User: The target is [ribosomal protein bS18]-alanine N-acetyltransferase from an unclassified Oleiphilus.

Target sequence: MTSISFRDLCKADLDAVLNIERRAYPLPWSQKMLETSLGKDDCFGVERAGVLIGYAFVSYVLDEAHLLNICIDPAYARKGFGRKLLQYTVSKAIQKQANVFFLEVRESNRQAIDLYFSEGFNEVGVRPNYYPAAQGKENAVLMTLELSVDLQV

Starting minibinder: VDYRNGFIIWRFLVRVRDGTMDEEKARRFVEMMLDFEEEDFDLLLEDYREMGVDKEAAVKVLRLVRRLAEKKNPEVAELIQRVIEEIEQ

Structure prediction before any mutation:
């Protein structure tokens, strides 16, 4: 039995995505934001035994990809599924001939930052007071992964 | 603010800073900016200051972008003009 599989998501997946999003984050995306992204962006899901356990949303500006959201159901956390979903998502951006993969991440989200570094992302900037937080606002760390070199190899 | 707009703004300013903005790219950014709100342009000004983009380079590109936007959405062009004025003060 394969442990996981990947697929495209669409608006019909809204309820499953919303359920995971609300359980995963203290400040989740709204239902409207999720629905808009599912209709507009490249949306990928990871499933286990036919059940959605995570998702990632990607948009593009010119030949540059932006990771808008990546989430694993907390019940399936810390099993390497987030890394596999990230790798799948990057592979899809390469297939679309993106040259760079960008993301923003909360400065306090050390686990995600460490994952991104381990996958070859580098920090390229900080956006002060970008995210709402329980006590005011929090900085965003901006990170990039260069993709064009991999295509030549 | 829509996170997509923050990404668009950052990438726009990187190309201004690096001198890699041409008219074709400017037209594509204008298309993405046509539904920007006032707060998106506030973020653009904020990011401009944080990134330390050269004033003359920024104004030159913003004038091009304003001119390209004017025919399609005069309200967006006016917001761009206000950013230019803030930078030139």
């Amino acid at each position: 039995m394969t442990s996981i599989s990947f697929r495209d998501l669409c608006k019909a997946d809204l309820d499953a995505v919303l359920n995971i999003e609300r359980r995963a984050y203290p400040l989740p995306w709204s239902q409207k934001m999720l629905e808009t992204s599912l209709g507009k962006d490249d949306c990928f899901g990871v499933e286990r035994a036919g059940v959605l356990i995570g998702y990632a949303f990607v948009s593009y500006v010119l030949d540059e990809a932006h990771l808008l959201n990546i989430c694993i159901d907390p019940a399936y956390a810390r099993k390497g599924f987030g890394r596999k979903l990230l790798q799948y998502t990057v592979s899809k951006a390469i297939q679309k001939q993106a040259n760079v993969f960008f993301l923003e991440v909360r400065e306090s989200n050390r686990q995600a930052i460490d994952l991104y570094f381990s996958e070859g992302f580098n920090e390229v900037g900080v956006r002060p007071n970008y995210y709402p937080a329980a006590q005011g606002k929090e900085n965003a760390v901006l990170m990039t992964l260069e993709l064009s070199v991999d295509l030549q190899v | 603010v829509d996170y997509r707009n923050g990404f668009i703004i950052w990438r726009f300013l990187v190309r201004v800073r690096d001198g890699t903005m041409d008219e074709e790219k400017a037209r594509r950014f204008v298309e993405m900016m046509l539904d920007f709100e006032e707060e998106d342009f506030d973020l653009l000004l904020e990011d401009y200051r944080e990134m330390g983009v050269d004033k003359e380079a920024a104004v030159k590109v913003l004038r091009l972008v304003r001119r390209l936007a004017e025919k399609k959405n005069p309200e967006v062009a006016e917001l761009i003009q206000r950013v230019i004025e803030e930078i030139e003060q």

All structures and binding outcomes here are computed, not measured.

If we change the binder's arginine 11 to valine and glutamate 50 to phenylalanine, does it hold on any differently?

Advisor: Yes, it is predicted to lose hold. Arg11 forms a salt bridge with target Glu64, and Glu50 rests against target Pro128. The variant has no reliable pose; losing the bridge may matter, but neither substitution is isolated.

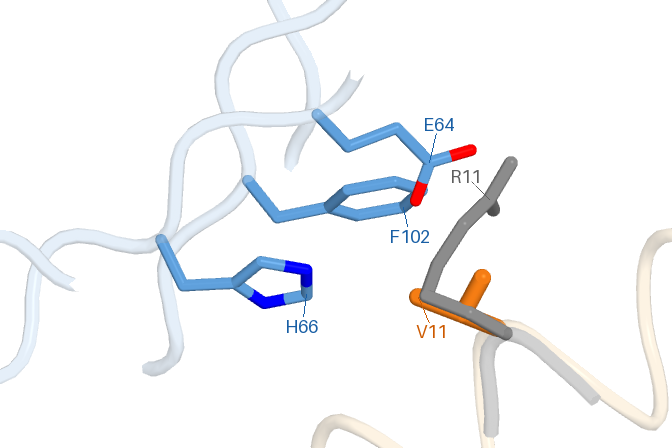
Arginine 11 to valine near target Glu64, His66 and Phe102, with the old side chain gray, the new orange and target residues blue. Throughout, dashed lines are the polar contacts of just the one model drawn; the discussion ignores those that don't recur across predictions.

User: Is tryptophan 10 to phenylalanine, with glutamate 78 to arginine, deleterious to binding?

Advisor: Yes, the prediction is deleterious. Trp10 lies against target Phe102 and Leu142, while Glu78 makes no lasting contact. A smaller ring may cover less surface, though the variant's placement is uncertain.

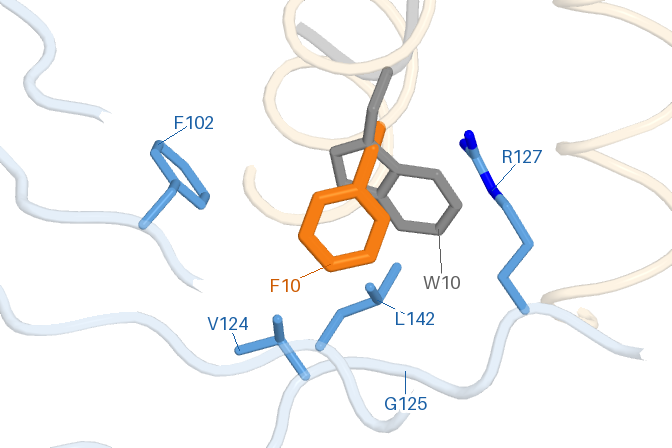
Tryptophan 10 to phenylalanine near target Phe102, Arg127 and Leu142.

User: Tell me whether arginine 15 to tyrosine, with methionine 32 to glutamate, gains or loses affinity.

Advisor: Neither; predicted affinity is about unchanged, so the starting design remains the baseline. Position 15 trades salt bridges with target Asp63 and Glu64 for packing against Leu62 and a hydrogen bond to Glu64. Glu32 only grazes target Val61, where methionine packs.

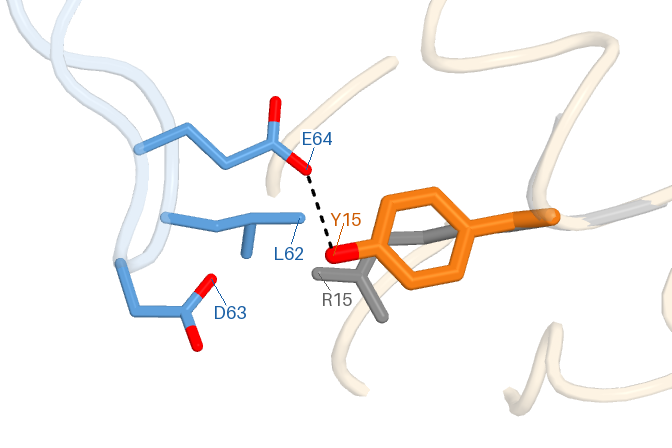
Arginine 15 to tyrosine near target Leu62, Asp63 and Glu64.

User: For tighter binding, is tyrosine 3 to methionine plus phenylalanine 7 to tyrosine worth synthesizing?

Advisor: No, it is expected to bind worse. Tyr3 meets the target's aromatic Trp29, Tyr130 and Tyr131, and Phe7 nestles among target residues including Val61, His66 and Phe102. Either patch could be disturbed, but no dependable pose shows which.

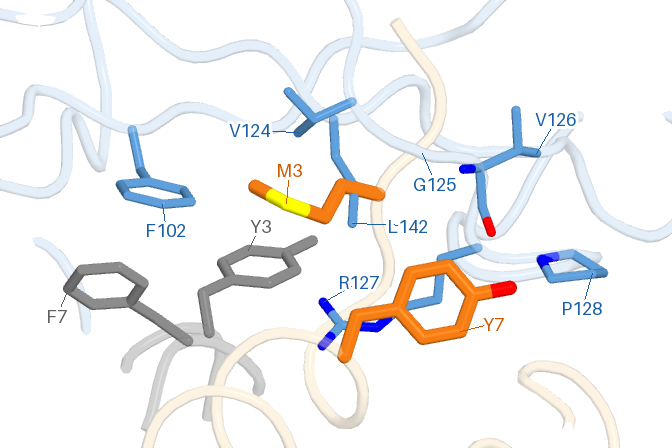
Tyrosine 3 to methionine and phenylalanine 7 to tyrosine, overlaid on the earlier design's pose, with target Phe102, Arg127 and Leu142.

User: Would arginine 4 to tyrosine be an upgrade?

Advisor: No, a predicted downgrade. Although close to the target's positive Lys40, Arg4 packs against it and Leu68 and pairs with Asp41. The new contacts are uncertain, but tyrosine cannot keep that salt bridge, a plausible cost.

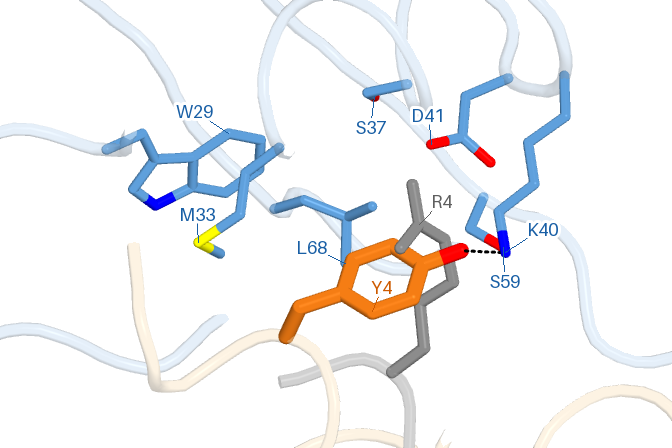
Arginine 4 to tyrosine near target Lys40, Asp41 and Leu68.

User: Do tyrosine 3 to glutamate, isoleucine 8 to valine and arginine 11 to proline together change the binder's hold?

Advisor: Yes, its modelled hold weakens, with no clear pose. Ile8 only brushes target Val61, so likelier causes are placing a charge in the target's aromatic patch, losing the bridge to its Glu64, or putting proline inside the binder's first helix.

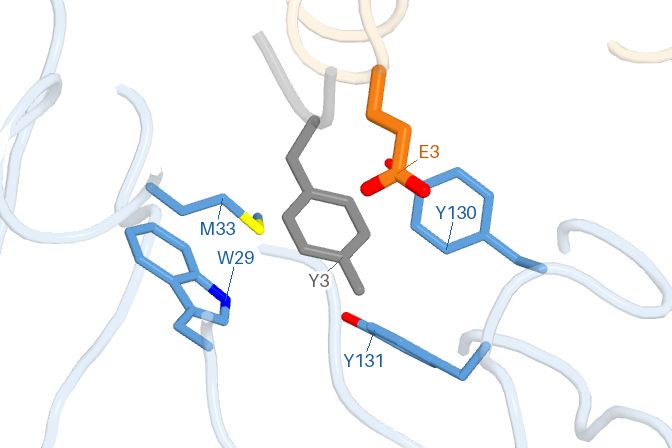
Tyrosine 3 to glutamate near target Trp29, Tyr130 and Tyr131.

User: Is arginine 15 to tyrosine alone deleterious?

Advisor: No, it is predicted to be advantageous and becomes the baseline. Tyr15 again replaces salt bridges with packing against target Leu62 and a hydrogen bond to Glu64; a ring bearing a hydroxyl seems suited to this mixed surface. Binder Arg4 also gains a hydrogen bond to target Ser37. Glu32 therefore probably cancels the benefit in round three.

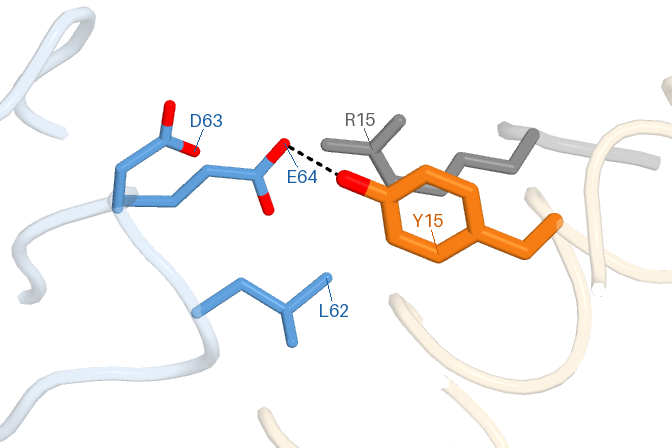
Arginine 15 to tyrosine beside target Leu62, Asp63 and Glu64.

User: Does combining tyrosine 3 to isoleucine, lysine 25 to histidine and aspartate 47 to serine gain or lose affinity?

Advisor: It loses a great deal of predicted affinity. In the baseline, Tyr3 meets the target's aromatic patch, Lys25 leans on target Leu62, and Asp47 skims target Arg127. Without a trustworthy pose, the cause is unresolved.

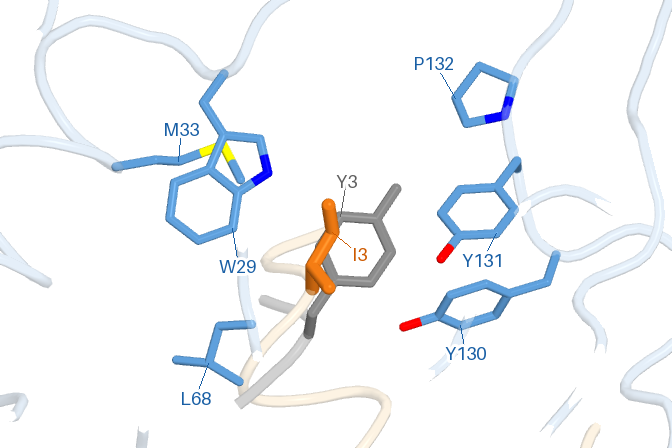
Tyrosine 3 to isoleucine near target Trp29, Tyr130 and Tyr131.

User: Is a variant with phenylalanine 7 to arginine, isoleucine 8 to methionine and tyrosine 15 to asparagine worth making?

Advisor: No, its computed binding is far worse. Arg7 gains a salt bridge to target Glu104 and a hydrogen bond to the Leu67 backbone, but leaves Val61 and Phe102. Met8 eases off target Val61, and Asn15 loses tyrosine's contacts. Lost packing may outweigh the polar gains.

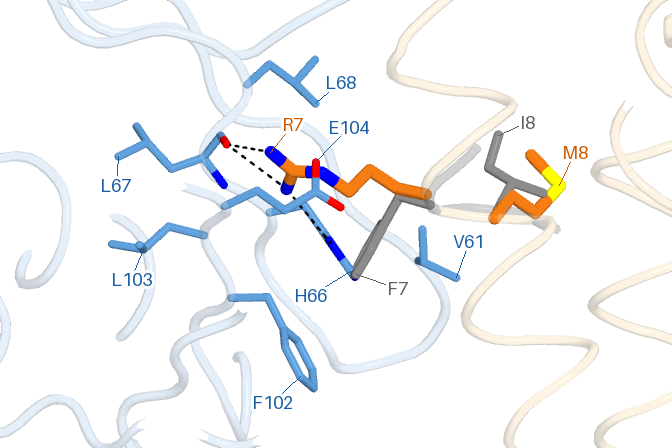
Phenylalanine 7 to arginine and isoleucine 8 to methionine near target Val61, Leu67 and Glu104.

User: Suppose someone changes only tryptophan 10 to phenylalanine. Is that an upgrade?

Advisor: No, a modelled downgrade. The ring keeps target Leu142 but exchanges Phe102 for Arg127, and binder Arg4 loses its hydrogen bond to target Ser37. The larger indole probably fits this surface better.

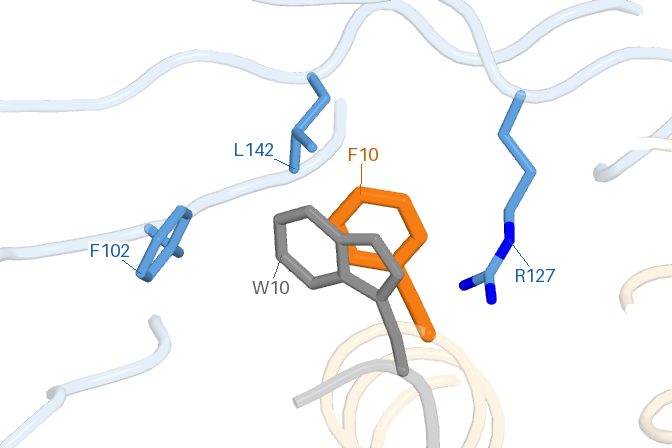
Tryptophan 10 to phenylalanine beside target Phe102, Arg127 and Leu142.

User: With arginine 28 to tryptophan, does the binder hold on differently?

Advisor: Yes, its predicted hold loosens. Tryptophan keeps target Leu62 and adds Val61, but binder Arg11 loses its packing against target Val61 and Phe102, and the hydrogen bond to target Ser37 disappears. Those losses may outweigh the added contact.

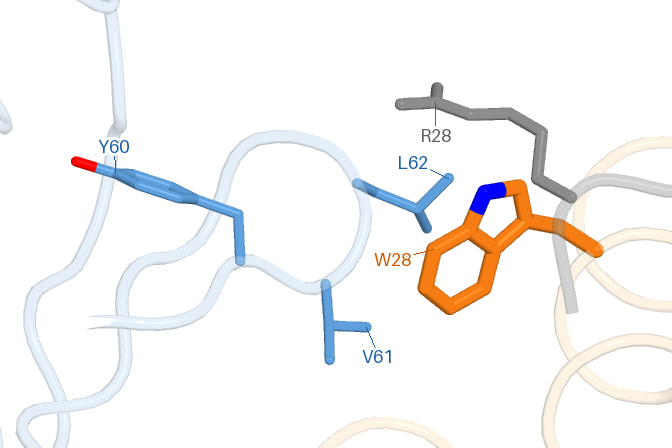
Arginine 28 to tryptophan near target Tyr60, Val61 and Leu62.

User: Is tyrosine 3 to proline, with arginine 11 to valine, deleterious?

Advisor: No, the pair is computed to help and joins the baseline. The contacts do not explain why: Pro3 gives up aromatic packing for glancing contacts, and Val11 keeps target Val61 but loses Phe102 and the Glu64 bridge. Proline is generally tolerated near a helix's start, as here.

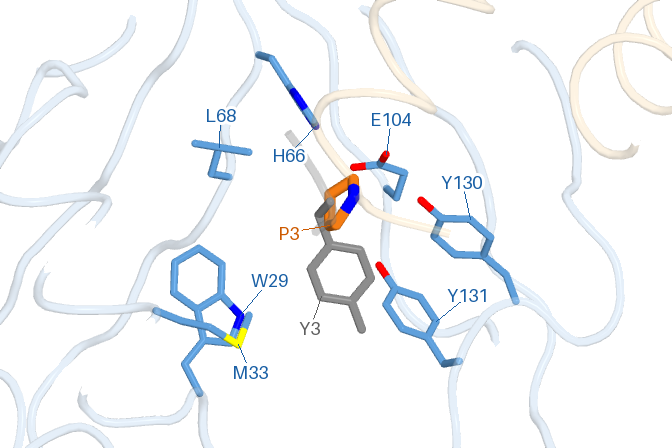
Tyrosine 3 to proline near target Trp29, His66 and Tyr130.

User: Tell me whether glycine 6 to aspartate, phenylalanine 7 to lysine and valine 11 to arginine together gain or lose affinity.

Advisor: They gain predicted affinity, and all carry forward. Where Gly6 offers target Arg127 a backbone hydrogen bond, Asp6 forms a salt bridge. Lys7 gives up much of phenylalanine's packing, lies along target His66 and Leu68, and pairs with Glu104. Both new residues hydrogen-bond to target Tyr130. Arg11 recovers its bridge to target Glu64 and covers Val61, His66 and Phe102.

Asp6 may also offset repulsion between Lys7 and target Arg127, help that Arg7 lacks in round nine, but no substitution can be credited alone.

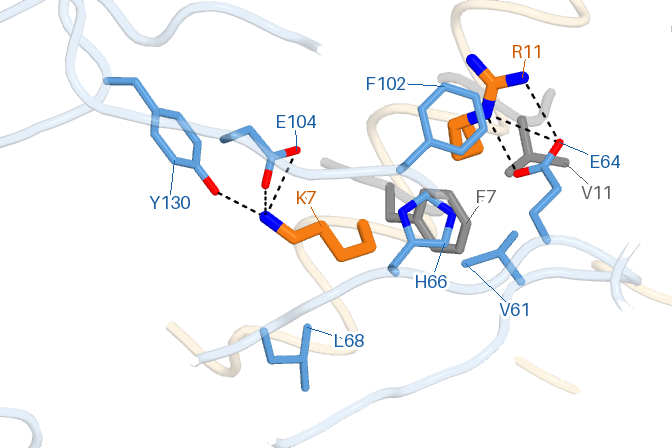
Phenylalanine 7 to lysine and valine 11 to arginine near target Glu64, Glu104 and Tyr130.

User: Is aspartate 2 to glutamate, with arginine 11 to alanine and glutamate 50 to serine, worth synthesizing?

Advisor: No, it is expected to bind far worse, and its pose is uncertain. Asp2 and Glu50 hardly reach target Lys40 and Pro128, respectively, so losing Arg11's bridge and packing is the main suspect. Valine's success there in round twelve suggests any need for arginine depends on its neighbors.

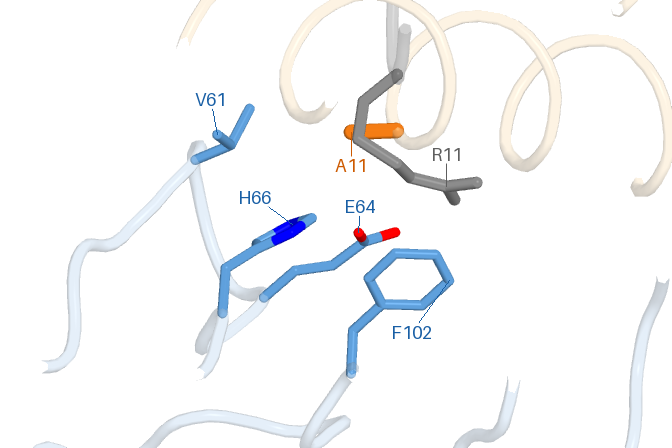
Arginine 11 to alanine near target Val61, Glu64 and Phe102.

User: Would arginine 28 to tryptophan be an upgrade on this baseline?

Advisor: No, the prediction is more of a wash, and the baseline stands. Added packing against target Tyr60 and Val61 seems to balance losing a salt bridge to Asp63, along with binder Met32's contacts with target Val61 and Leu62.

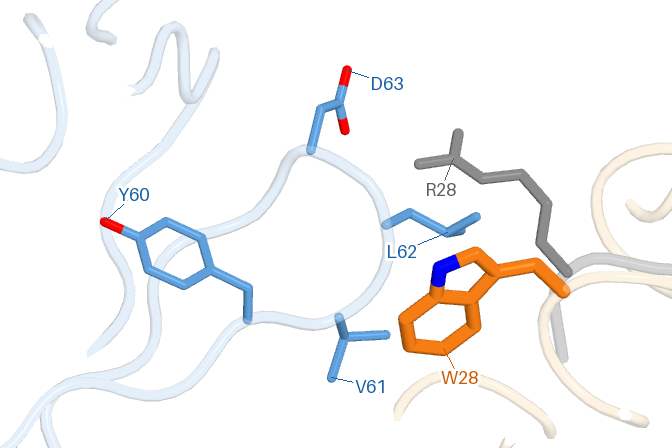
Arginine 28 to tryptophan beside target Tyr60, Val61, Leu62 and Asp63.

User: If we change proline 3 to tyrosine and tryptophan 10 to phenylalanine, does the hold differ?

Advisor: Yes, it is predicted to weaken sharply. Tyr3 touches target Trp29 and Met33 as proline does, while Phe10 keeps target Arg127 and adds Leu142. Binder Arg4 loses packing against target Asp41, but the contacts hardly explain so large a drop.

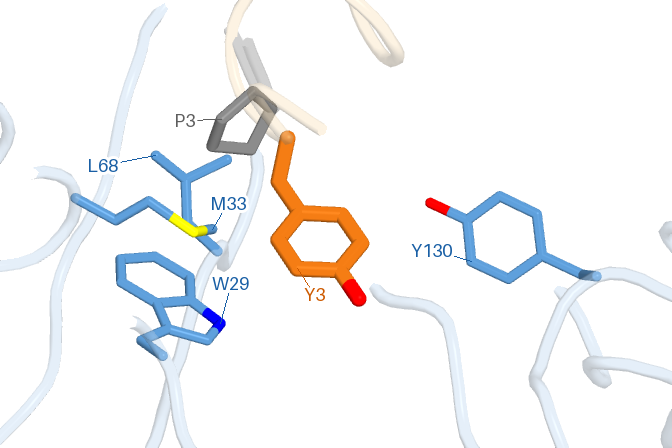
Proline 3 to tyrosine near target Trp29, Met33 and Tyr130.

User: Which design is best overall?

Advisor: The baseline from round thirteen, predicted to bind far better than the start, with a confidently modelled interface. It carries tyrosine 3 to proline, glycine 6 to aspartate, phenylalanine 7 to lysine and arginine 15 to tyrosine.

Its sequence: VDPRNDKIIWRFLVYVRDGTMDEEKARRFVEMMLDFEEEDFDLLLEDYREMGVDKEAAVKVLRLVRRLAEKKNPEVAELIQRVIEEIEQ

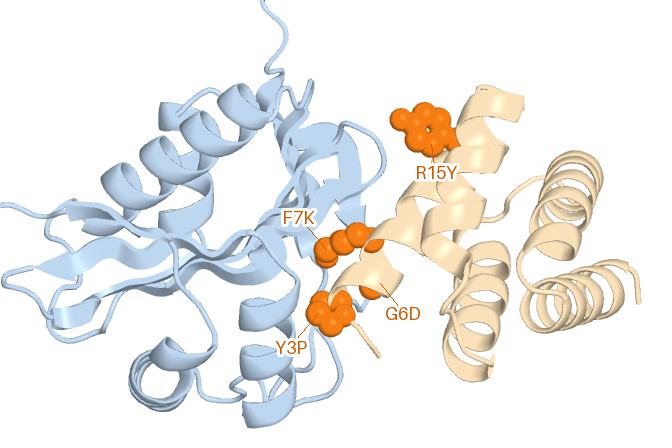
The final complex, with the target pale blue, the binder pale orange and side chains that differ from the start as orange spheres.

User: What does this target want from a binder?

Advisor: The predictions favor a first helix with complementary charges: binder Arg4, Asp6, Lys7 and Arg11 facing target Asp41, Arg127, Glu104 and Glu64, respectively. Alongside these, they favor compact Pro3 against target Trp29 and Met33, bulky Trp10 against target Arg127, and Tyr15 to pack and hydrogen-bond at target Leu62 and Glu64. On the binder's second helix, nonpolar Phe29 and Met32 cover target Val61 and Leu62.

They argue against tyrosine at binder position 4, phenylalanine at 10 and, less directly, glutamate at 32 and alanine or proline at 11. Tryptophan at 28 adds local contact without improving predicted binding, so judge each substitution by its effect on the whole interface.